# Successive swaps in a minibinder against a response regulatory domain-containing protein

The target is a response regulatory domain-containing protein from Alphaproteobacteria.

Target sequence: MPTEKRALVLIVEDEALVRMHGCAVLEGAGFGVLEAGSADEAVGILEQHGDIRLLFSDVDLPGGMTGIELAALVHKRWPGIGLLLTSGHQRPQAADLPDDGLFLRKPWKERDVVDRLRAILDRR

Starting binder: NIDDLSDEEKKEIAEILKEILNIFDAIAEVLKEEYQEAKRKGDDEAYSAIKEVIPILYEIYFEIKEERSKLQ

The two are predicted to dock like this:
């Protein structure tokens, strides 16, 4: 039963159009994709899926937990998951990010997202 | 021309743009359902058509958001 496994990305985005666009881009690039509309939903999915390799999250999530806080939680609880953050606003200060180059400003280009996630995945 | 607009005109236009963004959100929900249905049914024609439209809507959506931000 050998099956080639796609790397699984969890996209976290509260705006439906942006989330759908991200899903379509990542599926077309050969990733497996799970989606969440909030940080709370994302944590629930992470707790149920041990095979998620990458998190692609909006910084500007509504509710109690921000995307920055979600990234910090994921880094602590699932340190093997690579992180990419995005926002319609200016980049957060570097001290707020776990690693160099983890940020894309919206609107992002399809190639930039795919290239960043592949680079993050290659670094482990 | 934005520079020629009064504060009241800016507010009115910003509210109209907000309503348009809400329409885009509603369209996105419908497209999400149709996209998932097309995938489930193996309707390759519908699936491809929706995939072609999504990036166009994404660009327009952010253009509208940018224009609205200039009015605040």
């Amino acid at each position: 039963m050998p099956t080639e496994k796609r790397a699984l990305v969890l996209i976290v985005e509260d705006e439906a159009l942006v989330r759908m666009h991200g899903c379509a881009v990542l599926e077309g690039a050969g990733f497996g994709v799970l989606e969440a509309g909030s940080a709370d939903e994302a944590v629930g999915i992470l707790e149920q899926h041990g095979d998620i390799r990458l998190l692609f999250s909006d910084v500007d999530l509504p509710g109690g937990m921000t995307g920055i806080e979600l990234a910090a939680l994921v880094h602590k609880r699932w340190p093997g998951i690579g992180l990419l953050l995005t926002s319609g606003h200016q980049r957060p200060q570097a001290a707020d990010l776990p690693d160099d180059g983890l940020f894309l400003r919206k609107p992002w280009k399809e190639r930039d997202v795919v290239d960043r996630l592949r680079a993050i995945l290659d670094r482990r | 021309n934005i520079d020629d607009l009064s504060d009241e005109e800016k507010k009115e236009i910003a509210e109209i743009l907000k309503e348009i963004l809400n329409i885009f959100d509603a369209i996105a929900e419908v497209l999400k359902e149709e996209y998932q249905e097309a995938k489930r049914k193996g309707d390759d024609e519908a699936y491809s058509a929706i995939k072609e439209v999504i990036p166009i809507l994404y660009e327009i959506y952010f253009e509208i958001k940018e224009e609205r931000s200039k009015l605040q």

Every structure and binding effect described here is computed, not measured.

## Candidate 1

The swaps are F24M, A28R, K32E and I54A. In the starting binder, our first reference, Phe24 grazes target Leu17, and Ala28 rests on target Ala16 and Leu17. Lys32 pairs with target Glu35 near Arg19, and Ile54 covers target Met20 and His21.

With these in place, predicted binding falls sharply, and no reliable pose emerges. Arg28 may crowd a tight spot and Glu32 may repel target Glu35, but neither is isolated. The reference stays.

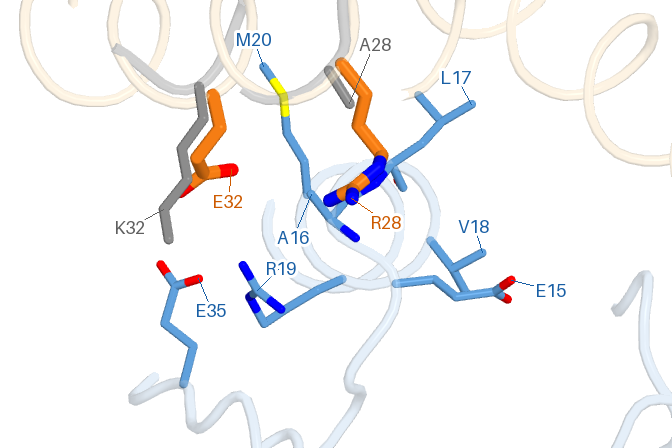
K32E and A28R laid onto the earlier pose near target Ala16, Leu17, Arg19 and Glu35, with old side chains gray, new ones orange and target residues blue. These views use one predicted model apiece and draw its polar contacts as dashes; the text goes by what most predictions agree on, which may be fewer bonds.

## Candidate 2

The swaps are E29D and Y58R. Glu29 brushes target Ala16. Tyr58 lies against target Val18, His21, Pro107 and Trp108, hydrogen-bonding to the Trp108 backbone.

If both are applied, binding is expected to go down. Arg58 keeps those contacts, but Asp29 loses touch and the salt bridge from binder Lys32 disappears. A flexible, charged chain may suit this largely nonpolar patch less than a ring does. Neither swap is kept.

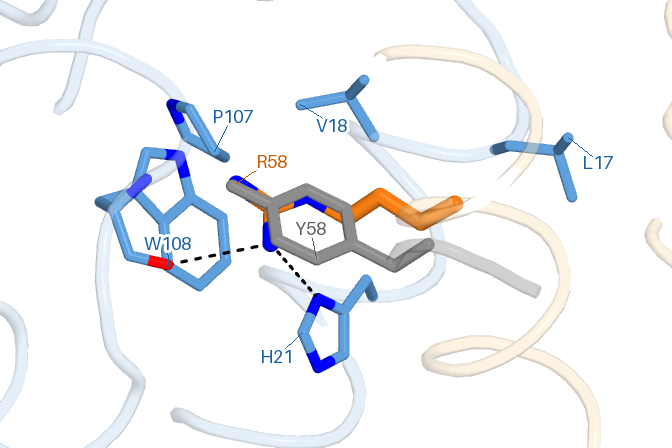
Y58R beside target Val18, His21, Pro107 and Trp108.

## Candidate 3

Here I50V is examined, on the second helix, where Ile50 just reaches target Met20.

Predicted binding is essentially unaffected. Val50 makes the same glancing contact, so the missing carbon probably contributed little. The reference keeps Ile50.

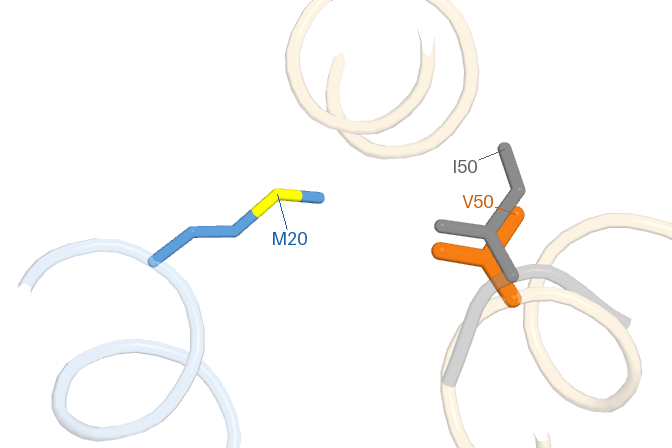
I50V beside target Met20.

## Candidate 4

A28L and Q36N both alter the first helix. Ala28 sits against target Ala16 and Leu17, while Gln36 skims target Glu35.

In this variant, the modelled interaction is greatly weakened, with no dependable placement of the binder. Both candidates that enlarge position 28 lose their pose, suggesting a lack of room, though each carries other swaps. The pair is dropped.

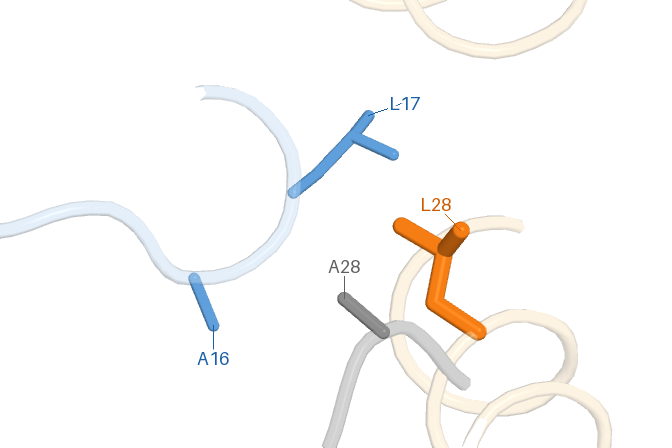
A28L beside target Ala16 and Leu17.

## Candidate 5

A28G removes the methyl facing target Ala16 and Leu17. Y61F removes a hydroxyl that hydrogen-bonds to target Glu15, from a ring resting on Glu15 and Leu17.

Assuming the binder acquires both, the complex is predicted to be more stable. Gly28 lightly meets target Ala16, Leu17 and Met20, Phe61 adds target Val18, and binder Asp25 now bonds to the target's Ala16 backbone. Glycine may allow a closer approach while phenylalanine suits the nonpolar surface, but the credit cannot be divided. This becomes the reference.

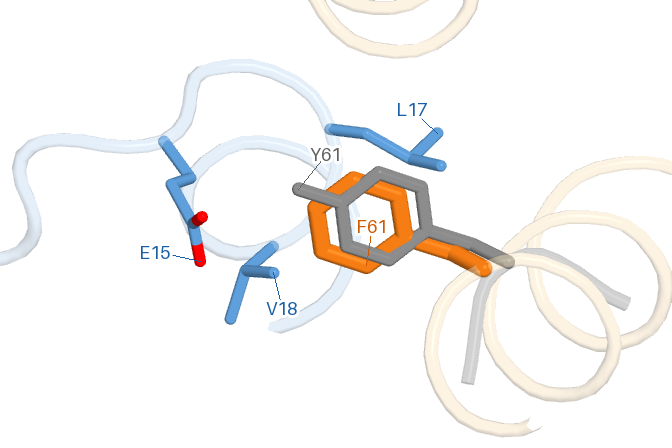
Y61F beside target Glu15, Leu17 and Val18.

## Candidate 6

The swaps are F24L and D25N. Phe24 only grazes target Leu17, and Asp25 hydrogen-bonds to the backbone of target Ala16.

The pair seems to help predicted binding. Leu24 remains marginal, whereas Asn25 nestles against target Glu15, hydrogen-bonding to it and to the backbone of Ala16 and Leu17. A neutral amide can both donate and accept hydrogen bonds, and avoids placing negative charge beside a glutamate. That is a plausible explanation, although Leu24 may contribute. Both enter the reference.

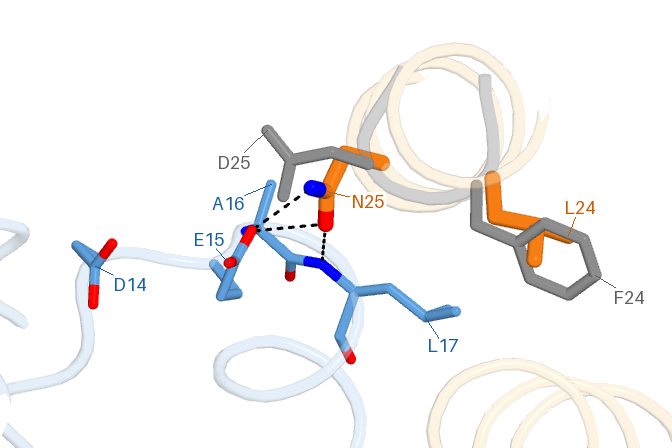
D25N and F24L beside target Asp14, Glu15, Ala16 and Leu17.

## Candidate 7

P55A replaces a proline within the second helix that lightly touches target His21 and Glu110.

With P55A in place, predicted binding rises. Ala55 only skims target His21, while binder Tyr35 gains contact with target Ala24 and binder Lys32 moves clear of target Arg19. Alanine restores the backbone hydrogen-bond donor that proline lacks, so the benefit probably comes from a more regular helix. This is the new reference.

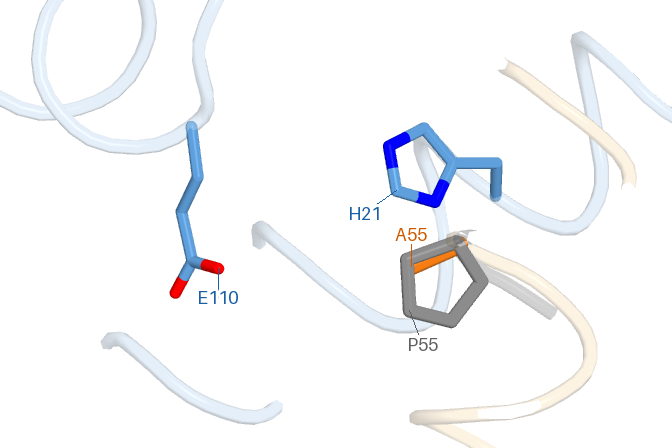
P55A beside target His21 and Glu110.

## Candidate 8

I16D puts a charge on the first helix, where Ile16 has no lasting contact with the target.

If it is applied, binding is expected to stay about flat. Asp16 is also out of contact, which likely explains the indifference. The reference is unchanged.

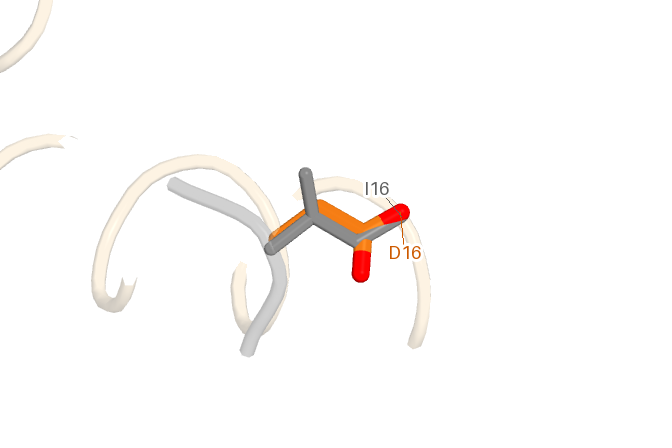
I16D, with no target residue near enough to draw.

## Candidate 9

Here F62I is examined. Phe62 lies across target Val18, Lys106 and Pro107.

Computed binding is little affected. Ile62 gives up target Val18 but holds Lys106 and Pro107, so a branched nonpolar chain appears to be enough. The reference keeps Phe62.

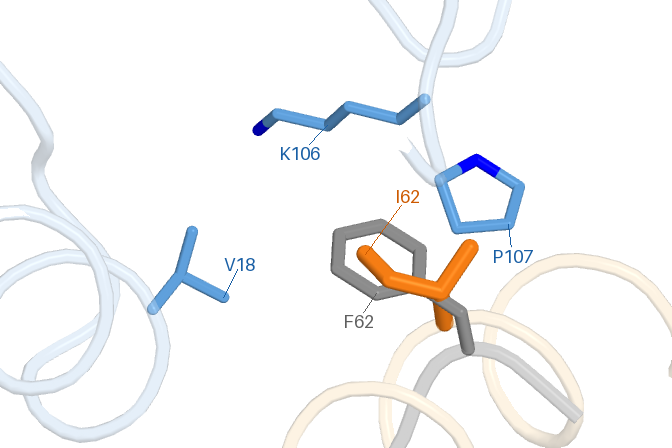
F62I beside target Val18, Lys106 and Pro107.

## Candidate 10

The swaps are Y58W and F61Y. Tyr58 contacts target Val18, His21, Pro107 and Trp108 and bonds to the Trp108 backbone. Phe61 covers target Glu15, Leu17 and Val18.

In this variant, the predicted interaction is weakened. Trp58 loses Val18 and the backbone bond, perhaps because it lacks tyrosine's hydroxyl. Tyr61 hydrogen-bonds to target Glu15 while binder Asn25 stops doing so, hinting at competition for that carboxylate. Neither swap is kept.

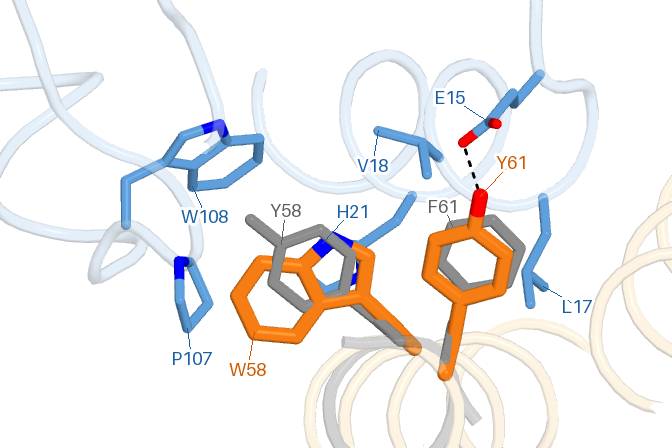
Y58W and F61Y beside target Glu15, Leu17, Val18, His21, Pro107 and Trp108.

## Candidate 11

F61Y now comes with F62M. Phe61 rests on target Glu15, Leu17 and Val18, and Phe62 on target Val18, Lys106 and Pro107.

Assuming the binder acquires both, the modelled complex is much less stable. Tyr61 again bonds to target Glu15, which binder Asn25 releases. Met62 loses target Val18, and binder Tyr58 no longer leans on target Trp108. Isoleucine gave up Val18 harmlessly, so Tyr61 or methionine's flexibility seems a likelier cause than that loss. The reference stands.

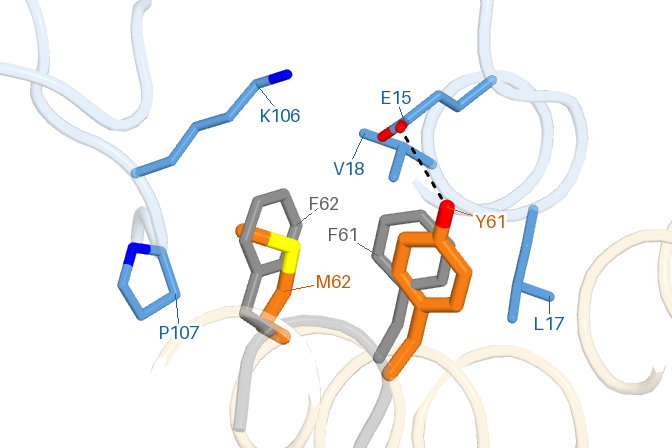
F61Y and F62M beside target Glu15, Leu17, Val18, Lys106 and Pro107.

## Candidate 12

D3E and K51A join F61Y and F62M. Asp3 sits in a loop clear of the target, and Lys51 brushes target Ala24 and Gly28. The phenylalanines span target Glu15, Leu17, Val18, Lys106 and Pro107.

The set seems to hurt predicted binding badly. Glu3 stays out of contact, Ala51 grazes only target Ala24, and Met62 retains only target Lys106. Tyr61 takes target Glu15, while binder Asn25 loses both Glu15 and its bond to the Ala16 backbone. The pair shared with candidate 11 is probably responsible. Nothing is carried forward.

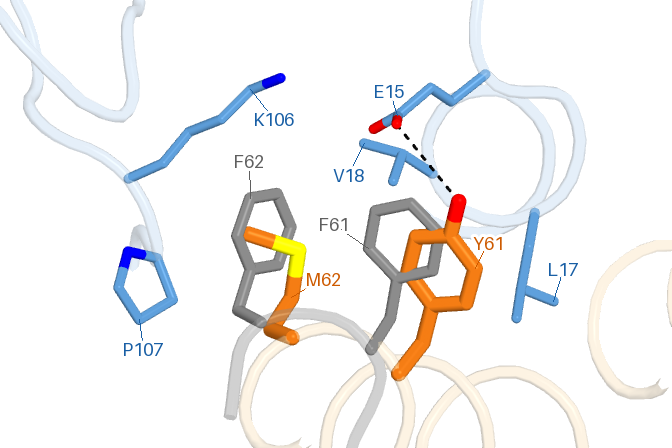
F61Y and F62M near target Glu15, Leu17, Val18, Lys106 and Pro107.

## Candidate 13

The swaps are L24Q and Y35M. Binder Leu24 skims target Leu17. Binder Tyr35 lies over target Met20 and Ala24 and hydrogen-bonds to Glu27.

With both in place, predicted binding falls. Gln24 stays peripheral, and Met35 keeps only target Ala24. Binder Tyr47 picks up target Glu27, but binder Lys39 loses its salt bridge there. Methionine probably cannot replace tyrosine's combination of broad ring and polar tip. The reference stays.

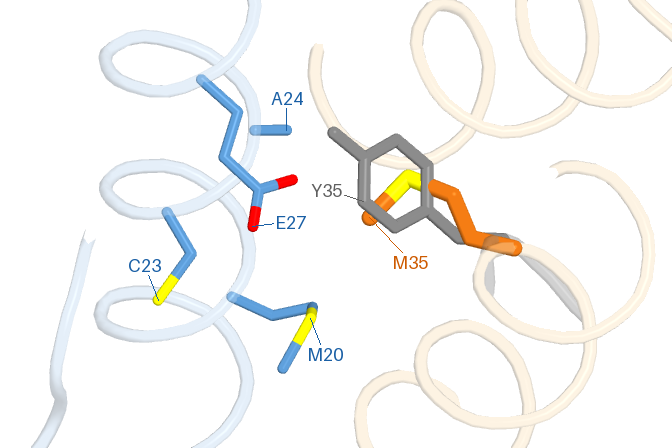
Y35M beside target Met20, Cys23, Ala24 and Glu27.

## Candidate 14

Y35R and F62L alter opposite ends of the interface. Tyr35 meets target Met20, Ala24 and Glu27, and Phe62 meets target Val18, Lys106 and Pro107.

If both are applied, binding is expected to go down. Binder Arg35 abandons tyrosine's partners for a salt bridge with target Glu35, which binder Lys32 loses. Leu62 makes no persistent contact, and binder Asn25 loses its bonds to target Glu15 and Leu17. The binder apparently trades one salt bridge for another while giving up nonpolar contact. Both swaps are dropped.

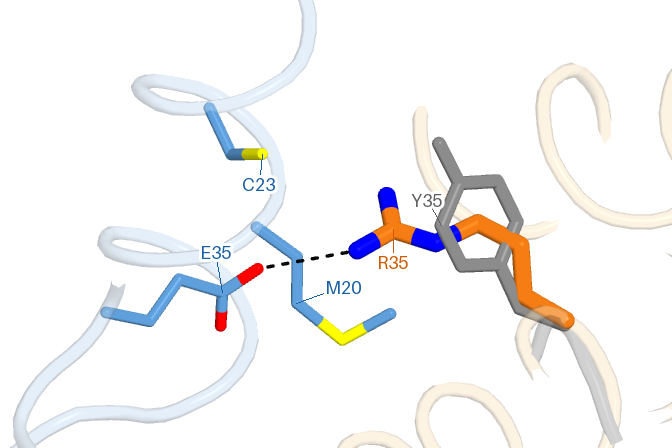
Y35R near target Met20, Cys23 and Glu35, with the old binder laid onto the new pose.

## Candidate 15

Here L24K and K51G are examined. Binder Leu24 grazes target Leu17, and Lys51 grazes target Ala24 and Gly28.

Predicted binding is greatly diminished. Lys24 forms a salt bridge with target Glu15, but binder Asn25 loses Glu15 and its bond to the Ala16 backbone. Gly51 touches nothing consistently. Lysine may displace a better-fitted partner, and glycine may loosen the second helix. The reference holds.

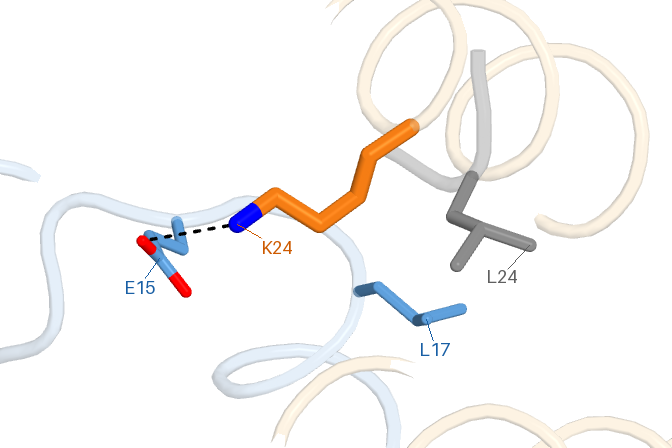
L24K beside target Glu15 and Leu17.

## Candidate 16

F62I is combined with K65R. Phe62 rests on target Val18, Lys106 and Pro107, and in this reference Lys65 only just reaches target Glu15.

In this variant, the computed interaction is weakened. Ile62 keeps Lys106 and Pro107. Arg65 forms a salt bridge with target Glu15 but also approaches the positive target Lys106. Since F62I alone was neutral, arginine is the likely cause, perhaps through that repulsion. Neither swap is adopted.

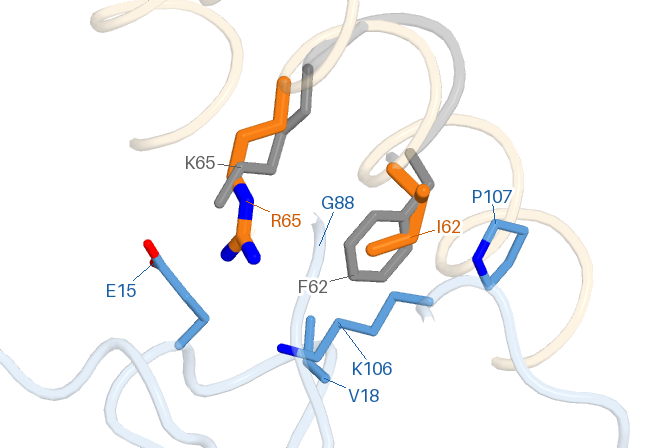
F62I and K65R beside target Glu15, Val18, Lys106 and Pro107.

## Candidate 17

The swaps are K41S, I54A, F62I and S69H. Lys41 and Ser69 make no sustained target contact. Ile54 covers target Met20 and His21, and Phe62 covers target Val18, Lys106 and Pro107.

Assuming the binder acquires all four, the complex is predicted to be more stable. Ser41 stays clear, Ala54 keeps target Met20, Ile62 keeps target Lys106 and Pro107, and His69 reaches target His89. Binder Leu31 gains contact with target Met20, and binder Glu59 with target Pro107. Smaller side chains may let the helices settle closer while histidine extends the interface, but no single swap can be credited. This becomes the reference.

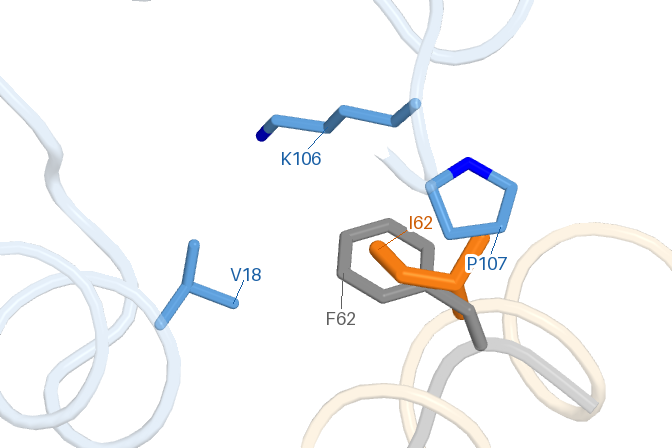
F62I near target Val18, Lys106 and Pro107.

## Candidate 18

The swaps are N25Y and L57M. Asn25 fits against target Glu15 and Ala16, hydrogen-bonding to Glu15 and the backbone of Ala16 and Leu17. Leu57 rests on target Leu17.

The pair seems to hurt predicted binding severely. Met57 keeps target Leu17 and Tyr25 still bonds to target Glu15, but the backbone bonds vanish. A bulky ring probably cannot reproduce the short amide's geometry. The reference is unchanged.

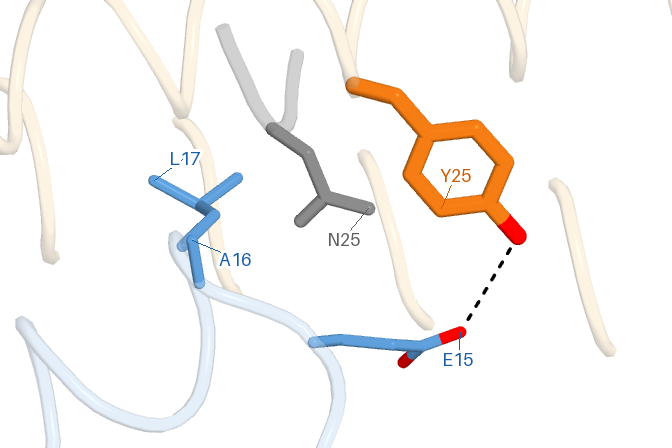
N25Y beside target Glu15, Ala16 and Leu17.

## The resulting design

Candidate 17 is the best overall, with a confidently modelled interface and far better predicted binding than the start. It carries F24L, D25N, A28G, K41S, I54A, P55A, Y61F, F62I and S69H.

Final binder: NIDDLSDEEKKEIAEILKEILNILNAIGEVLKEEYQEAKRSGDDEAYSAIKEVAAILYEIFIEIKEERHKLQ

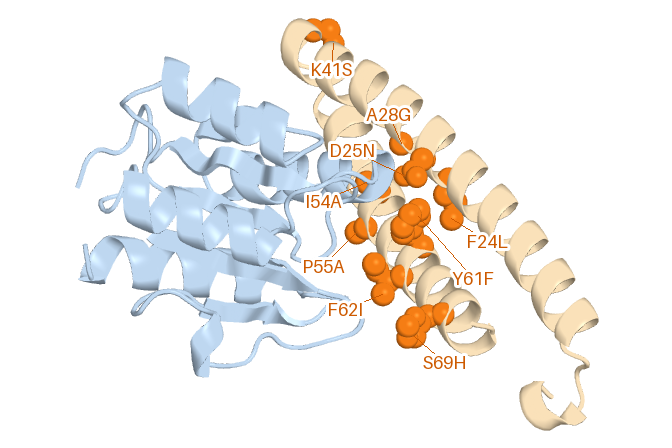
The whole final complex, with the target pale blue, the binder pale orange and side chains that differ from the start as orange spheres.

## What the target wants

The predictions favor two helices covering the target's nonpolar Leu17, Val18, Met20 and Pro107, with well-placed polar contacts around them. Many swaps came in groups, so most individual preferences are inferences.

On the binder's first helix, they favor a short amide at 25 for target Glu15 and the adjoining backbone, and a tiny residue at 28. Leu31 and Tyr35 cover target Met20, with the tyrosine hydroxyl reaching target Glu27. Binder Lys32 and Lys39 pair with target Glu35 and Glu27, respectively.

On the second helix, they favor alanine over proline at 55, and tyrosine at 58 for the patch around target Trp108 and its backbone. Binder Leu57 and Phe61 supply nonpolar cover for target Leu17, and position 62 takes isoleucine or phenylalanine. In the best design, binder Ala54 meets target Met20, Glu59 pairs with target Lys109, Lys65 pairs with target Glu15, and Glu66 and His69 engage target His89.

The predictions argue against bulk at binder positions 25 and 28, replacing Tyr35 or Tyr58, and arginine at 65 near target Lys106. They also disfavor rival partners for target Glu15, such as binder Tyr61 or Lys24, whose new bonds come with the loss of those made by Asn25.